Biochemist: Which surface does this 77-residue minibinder cover on its target, a FABP-like (fatty acid-binding) protein from Parasitengona?

The target sequence is MGDQFVGKWKMVHSDGYEEFLRVLGIPWLTRKAAVASPPTLEITKSANSWQIKTESTFKTSVIVFSLGQEFEEERMDGEKIKSTVTLENNVMIQRSKGSVDHTITREVANEVLKIVTIY

The starting binder is SEEERRELEEVAEEVAELMRRMPVDEELLRELRELASEYPEIEFEFALIDENSMVVIIRYGGYEMIVPIAEVERRER

Predicted structure:
Amino acid sequence: MGDQFVGKWKMVHSDGYEEFLRVLGIPWLTRKAAVASPPTLEITKSANSWQIKTESTFKTSVIVFSLGQEFEEERMDGEKIKSTVTLENNVMIQRSKGSVDHTITREVANEVLKIVTIY
Amino acid sequence: SEEERRELEEVAEEVAELMRRMPVDEELLRELRELASEYPEIEFEFALIDENSMVVIIRYGGYEMIVPIAEVERRER
Repeated sequence: MGDQFVGKWKMVHSDGYEEFLRVLGIPWLTRKAAVASPPTLEITKSANSWQIKTESTFKTSVIVFSLGQEFEEERMDGEKIKSTVTLENNVMIQRSKGSVDHTITREVANEVLKIVTIY
Repeated sequence: SEEERRELEEVAEEVAELMRRMPVDEELLRELRELASEYPEIEFEFALIDENSMVVIIRYGGYEMIVPIAEVERRER
């Protein structure tokens, strides 16, 4: 269950990504590096364990979890947060609790992984 | 107030549901604008970042919620 999520995924940001980074104040050289090396996501699973590895110019993040079991992870700003991931109707739902709660949904269709977050 | 926060959360869920059902394109943006018209008391801000990603920001009662979406392509199984 959930095999559709397994694999390597690459974010396709072409036209607007560098301008977005410029508006955010990212230095010119760093922006060029980020555009040349778009973020990637690797999702793997075993019998009772999942791993989501995210690699970007700014950070590599790895989370390891079992469905339905709360785990601790570190948010990009260093805050330790508590997250639980479930699979519901082929949608992977992550609910995270910290100073600000958030929910991430991940769903695969036509070889595209759609990621929607609510902060 | 807690009631205002709960109302904003419900609207954020409506936004996320539209984003989940529709590809990231101009029609999604049109549907989001129609949804916004149903809630004149809520501030909506839309940013189409590129052809595969978008952010909606909604504000009400001093609360703010941010709903980003990204579509990512498979490279390997």

Structural biologist: It covers the target's first and last strands and a neighboring helix. The binder's third strand pairs with the target's backbone, while its first helix lies over target V116 and I118. All structures and binding outcomes here are computed from modeled complexes, not measured.

Biochemist: Should I expect the binder replacements E51→S and I69→F to boost binding?

Structural biologist: No, expect a decline. Binder loop residue E51 sits near the like-charged target D15, whereas serine grazes distant A33, A34 and F58, suggesting a shifted pose. On the third strand, F69 keeps target V116 but loses K114. The starting binder remains the current lead.

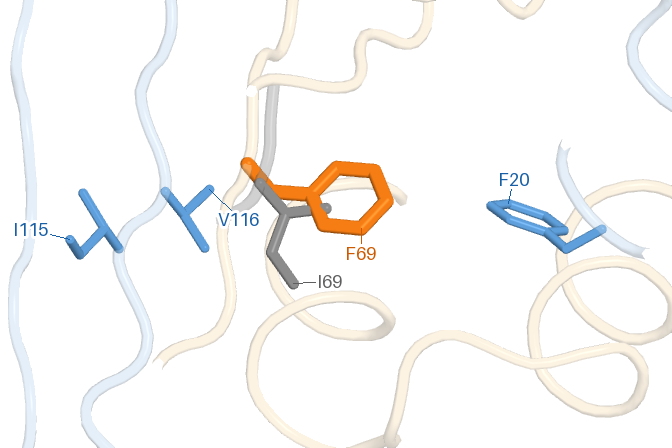
I69→F near target F20, I115 and V116, with the old binder laid onto the new pose, the old side chain gray, the new orange and target residues blue. Here and below, any dashes link polar atoms that lie close in one sampled model; the description keeps to bonds found in a majority of the models.

Biochemist: Is the mutant with R20→H and E51→Y predicted to bind more strongly?

Structural biologist: No, it appears to bind far more weakly. In the current lead, binder helix residue R20 touches target V116 and makes a backbone hydrogen bond to K114. The mutant has no reliable placement, so contacts cannot explain the loss.

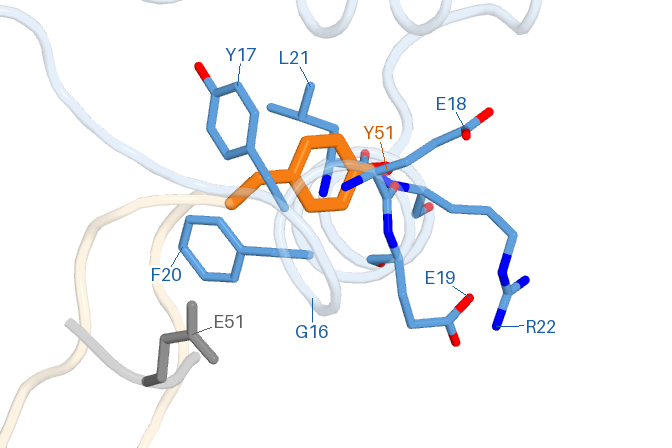
E51→Y, laid onto the earlier pose, beside target G16 through R22.

Biochemist: Pick the word for predicted binding with D50→Q and I69→F: stronger or weaker?

Structural biologist: Weaker, by a lot. D50, on the binder's first strand, normally rests against target H13, but this complex is too uncertain to interpret. Both mutants containing F69 fare poorly, though neither isolates it.

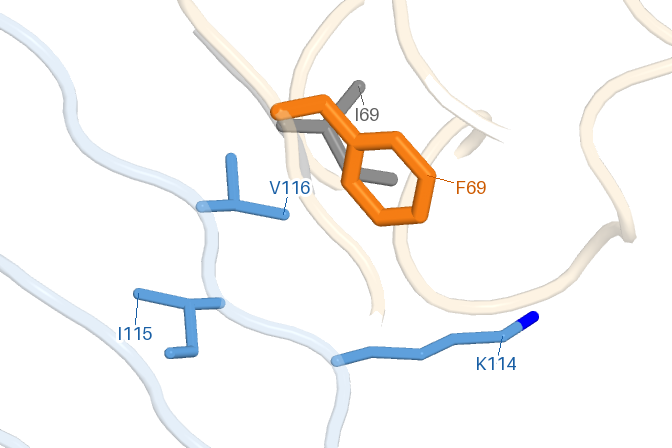
I69→F with target K114, I115 and V116.

Biochemist: Do A70→I and R75→D make the modeled association less stable?

Structural biologist: No, it becomes much more stable. Both lie on the third strand and keep their backbone pairing. Isoleucine adds hydrophobic contact with target M11, F20 and I115, which alanine lacks. Aspartate removes a positive charge beside target K10 and also touches W9. Filling space and relieving repulsion could both contribute. This mutant becomes the current lead.

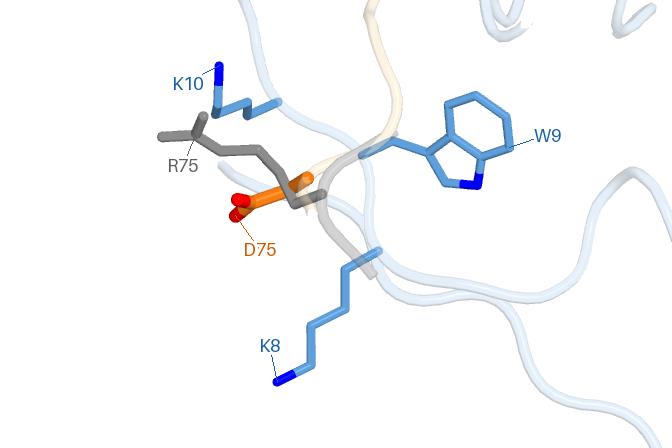
R75→D with target K8, W9 and K10.

Biochemist: Do P68→S and E73→K make this a better binder in the predictions?

Structural biologist: No, it's about the same. Serine keeps the third strand's backbone bond to target T117 and contact with F20, but gives up proline's contacts with L24 and Y119. K73 still pairs with target K10 and adds V112. Neither replacement is kept.

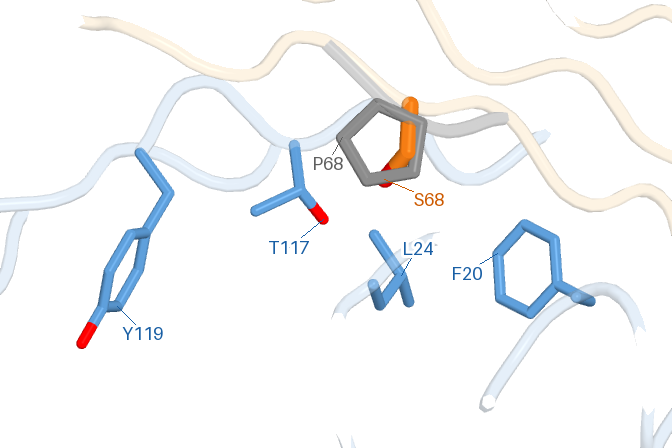
P68→S with target F20, L24, T117 and Y119.

Biochemist: Should I expect a boost from R21→K and R74→Y?

Structural biologist: No, expect a steep decline. Binder helix residue R21 only brushes target K114. Strand residue R74 lies against target W9, forms a salt bridge with E111 and hydrogen bonds to the backbone of Q4 and V6. The mutant yields no trustworthy arrangement, leaving the cause open.

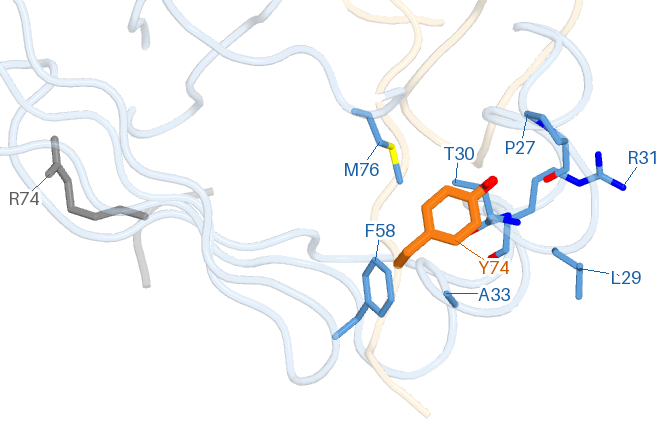
R74→Y, laid onto the earlier pose, near target P27, L29, R31 and F58.

Biochemist: Are M54→R and R77→Y predicted to strengthen binding?

Structural biologist: No, binding appears weaker. On the binder's second strand, R54 makes fuller contact with target F20 than methionine does, but terminal Y77 loses arginine's faint contact with K8. Binder E51 also loses its hydrogen bond to target H13, so the cost may be indirect.

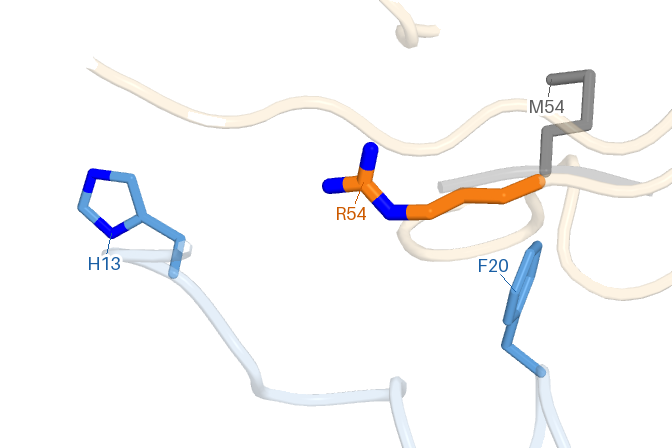
M54→R with target H13 and F20.

Biochemist: With A16→L and E51→D, is predicted binding stronger or weaker?

Structural biologist: Much weaker. Binder helix position 16 touches target I118 either way, but nearby M19 loses V116, perhaps because leucine displaces the helix. D51 loses glutamate's hydrogen bond to target H13, plausibly because it is shorter.

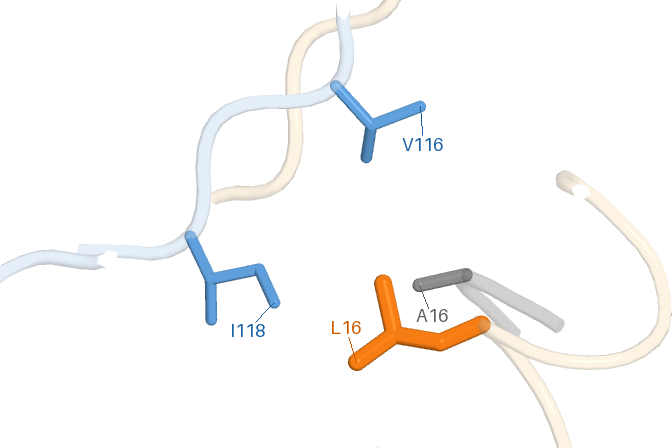
A16→L with target V116 and I118.

Biochemist: Do I49→K and E73→L destabilize the modeled complex?

Structural biologist: Yes, it becomes less stable. I49, on the binder's first strand, covers target G16, E19 and F20; lysine retains only E19. L73 keeps glutamate's contacts with target K10 and V12. That suggests lost hydrophobic cover at 49, though the replacements are not separated.

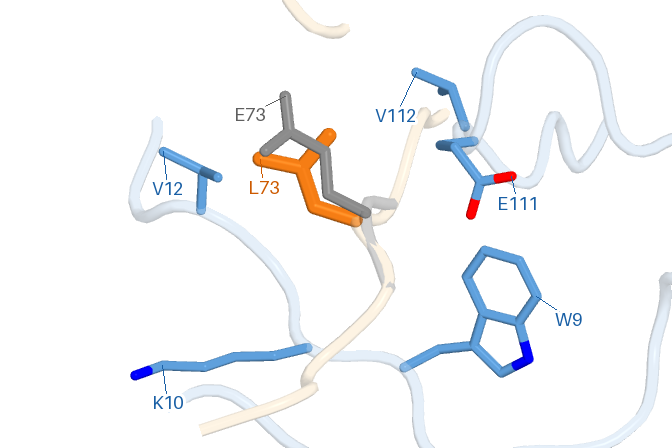
E73→L with target W9, K10, V12, E111 and V112.

Biochemist: Would A12→G and D75→S be expected to make a better binder?

Structural biologist: No, a far worse one. Binder position 12 skims target I118 either way, but glycine may loosen the helix, and M19 loses target V116. Serine keeps the backbone pairing with target K8, yet loses contact with W9 and offers no negative charge to K8 and K10.

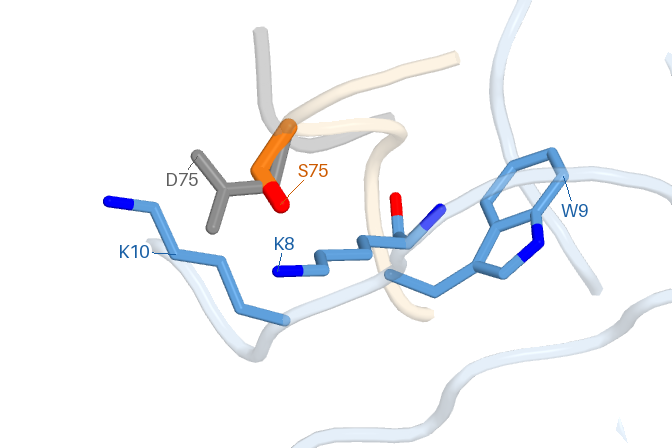
D75→S with target K8, W9 and K10.

Biochemist: Should I expect M19→L and P68→E to improve binding?

Structural biologist: No, expect little change. L19 loses the helix contact with target V116, while binder R20 picks it up and hydrogen bonds to T105, possibly compensating. E68 retains only the backbone bond to target T117, so proline's side-chain contacts again look dispensable. The current lead stays.

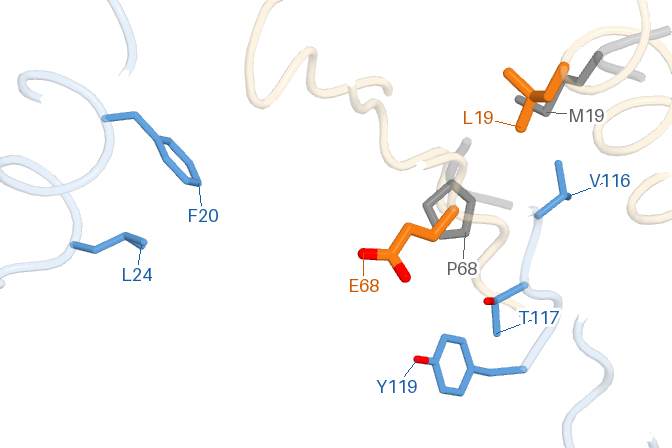
P68→E and M19→L with target F20, L24, V116, T117 and Y119.

Biochemist: Is the mutant with P23→R and D50→A predicted to bind more strongly?

Structural biologist: No, it appears comparable. Binder loop position 23 stays peripheral, near target K114. Alanine loses aspartate's hydrogen bond to the target G16 backbone, while binder L48 gains E19 and F20, perhaps offsetting that. Neither replacement carries forward.

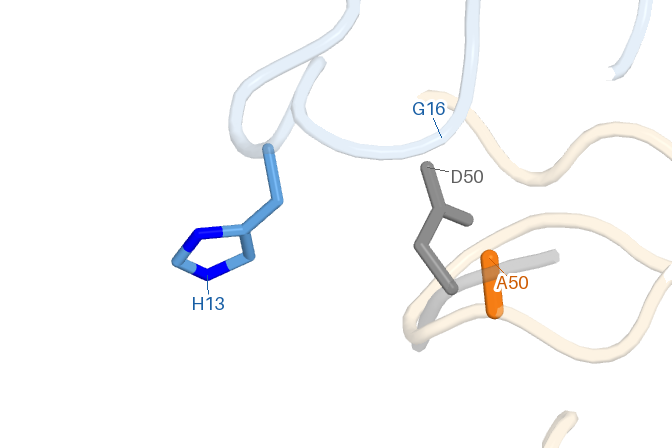
D50→A with target H13 and G16.

Biochemist: Which word fits predicted binding for I49→F and R74→L, stronger or weaker?

Structural biologist: Stronger. Phenylalanine keeps target G16, E19 and F20 and extends to V23, covering more of the helix. Leucine gives up arginine's salt bridge and its bonds to target Q4 and V6, but keeps W9 and the backbone pairing with E111. Those polar side-chain contacts therefore seem optional, although either replacement could drive the gain. Both join the current lead.

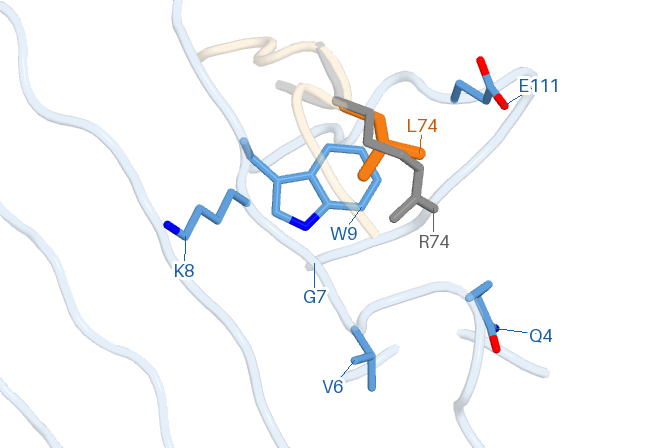
R74→L with target Q4, V6, G7, K8, W9 and E111.

Biochemist: Do I66→L and V67→A make the predicted association less stable?

Structural biologist: Yes, much less stable. L66 keeps its backbone bond to target Y119 but no longer nestles against it. A67 loses valine's contact with target I118, as does binder E13. Beta-branched residues favor strands, so both fit and strand shape may suffer.

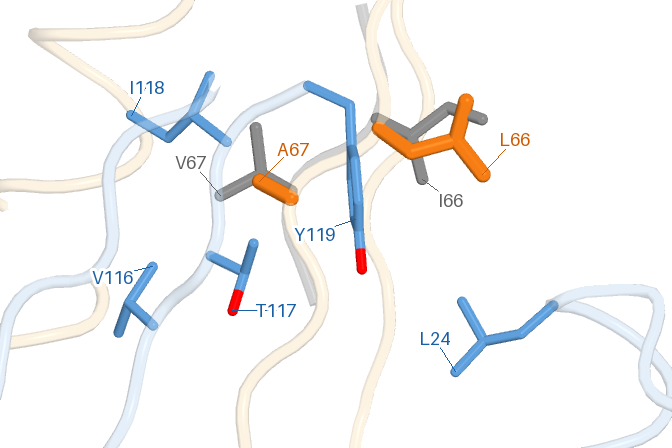
I66→L and V67→A with target L24 and V116 through Y119.

Biochemist: Does the modeled binder improve with S53→A and E76→N?

Structural biologist: No, it is far worse. Position 53, on the second strand, touches target F20 either way. N76 loses glutamate's backbone pairing with target K8, along with a charge that suits lysine. Binder R20 also loses its bonds to target T105 and E107, so the disturbance extends beyond the strand's end.

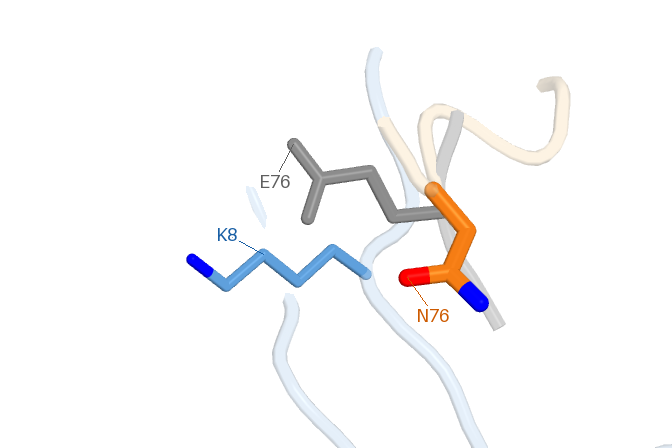
E76→N with target K8.

Biochemist: Should I expect a gain from I70→F and V72→A?

Structural biologist: No, expect a large decline. F70 still touches target M11 and F20, trading Y17 for I115. Alanine keeps target W9 and the backbone bond to L113, but loses valine's side-chain contacts with K10, M11 and L113, probably leaving a gap.

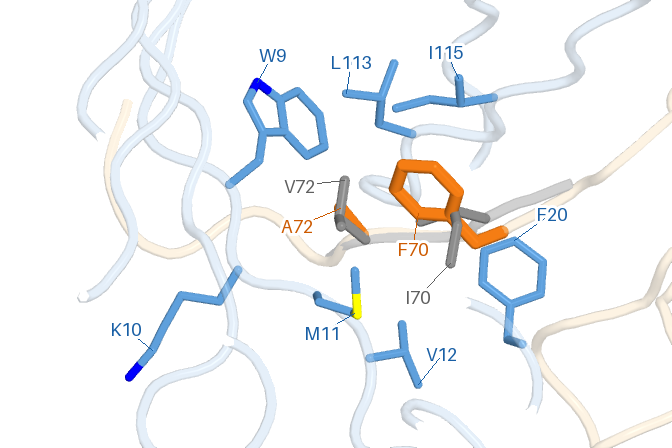
V72→A and I70→F with target W9 through V12, F20, L113 and I115.

Biochemist: Is V72→A together with P68→S predicted to bind more strongly?

Structural biologist: No, more weakly. A72 sheds the same contacts, and S68 again loses target L24 and Y119. Since P68→S appears tolerated in an earlier mutant, the smaller residue at 72 is the likelier cause. The milder decline here hints that F70 carries its own cost.

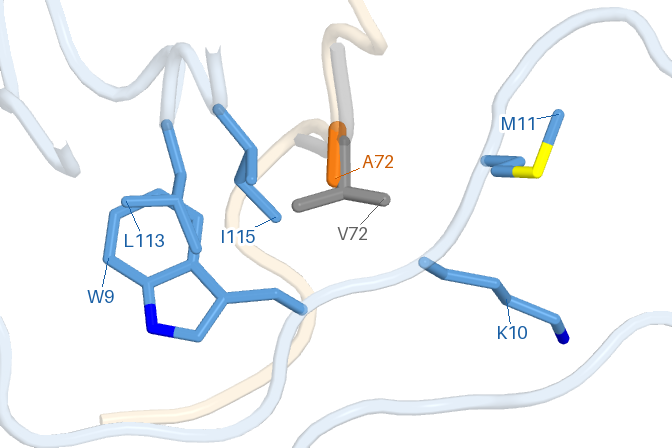
V72→A with target W9, K10, M11, L113 and I115.

Biochemist: And for V67→D with E76→K, is predicted binding stronger or weaker?

Structural biologist: Far weaker, with no dependable model of the complex. The replacements would put a charge against hydrophobic target I118 and a lysine beside target K8. Both seem unfavorable, but there are no contacts to confirm it.

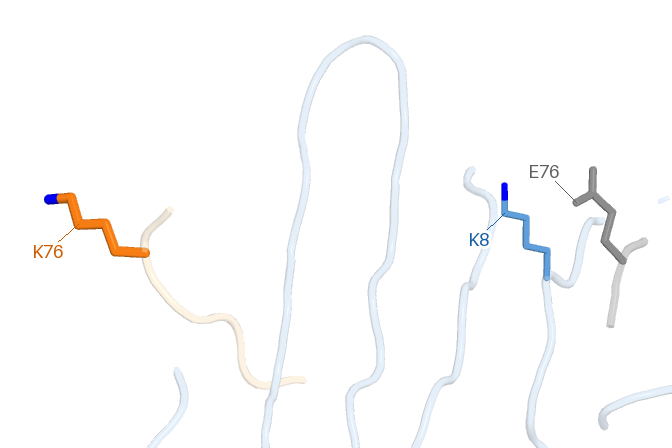
E76→K, laid onto the earlier pose, with target K8.

Biochemist: Which design comes out best overall?

Structural biologist: The one carrying I49→F, A70→I, R74→L and R75→D. It is predicted to bind far better than the starting binder, with a confidently modeled interface.

Its sequence is SEEERRELEEVAEEVAELMRRMPVDEELLRELRELASEYPEIEFEFALFDENSMVVIIRYGGYEMIVPIIEVELDER

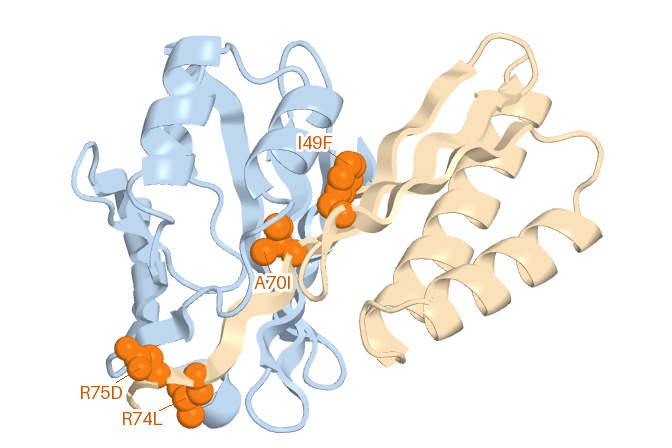
The whole final complex, with the target pale blue, the binder pale orange and side chains that differ from the start as orange spheres.

Biochemist: So what does this target want from a binder?

Structural biologist: The predictions favor a strand running from binder 66 to 76 that pairs with the target's backbone and supplies well-fitted hydrophobic side chains: I66 against Y119, V67 against I118, I70 against M11 and F20, V72 among W9, M11 and L113, and L74 against W9. Acidic residues at 75 and 76 suit target K8 and K10; in the final model, D75 forms a salt bridge with K10.

Beside that strand, they favor a large hydrophobic residue at binder 49 over target F20 and V23, glutamate at 51 reaching H13, and alanines at 12 and 16 against I118. Positions 68 and 23 appear more forgiving. They disfavor shrinking 67 or 72, phenylalanine at 69 or 70, lysine at 49, and positive charge facing the target's lysines. Because the replacements come in pairs, each single-position preference remains an inference.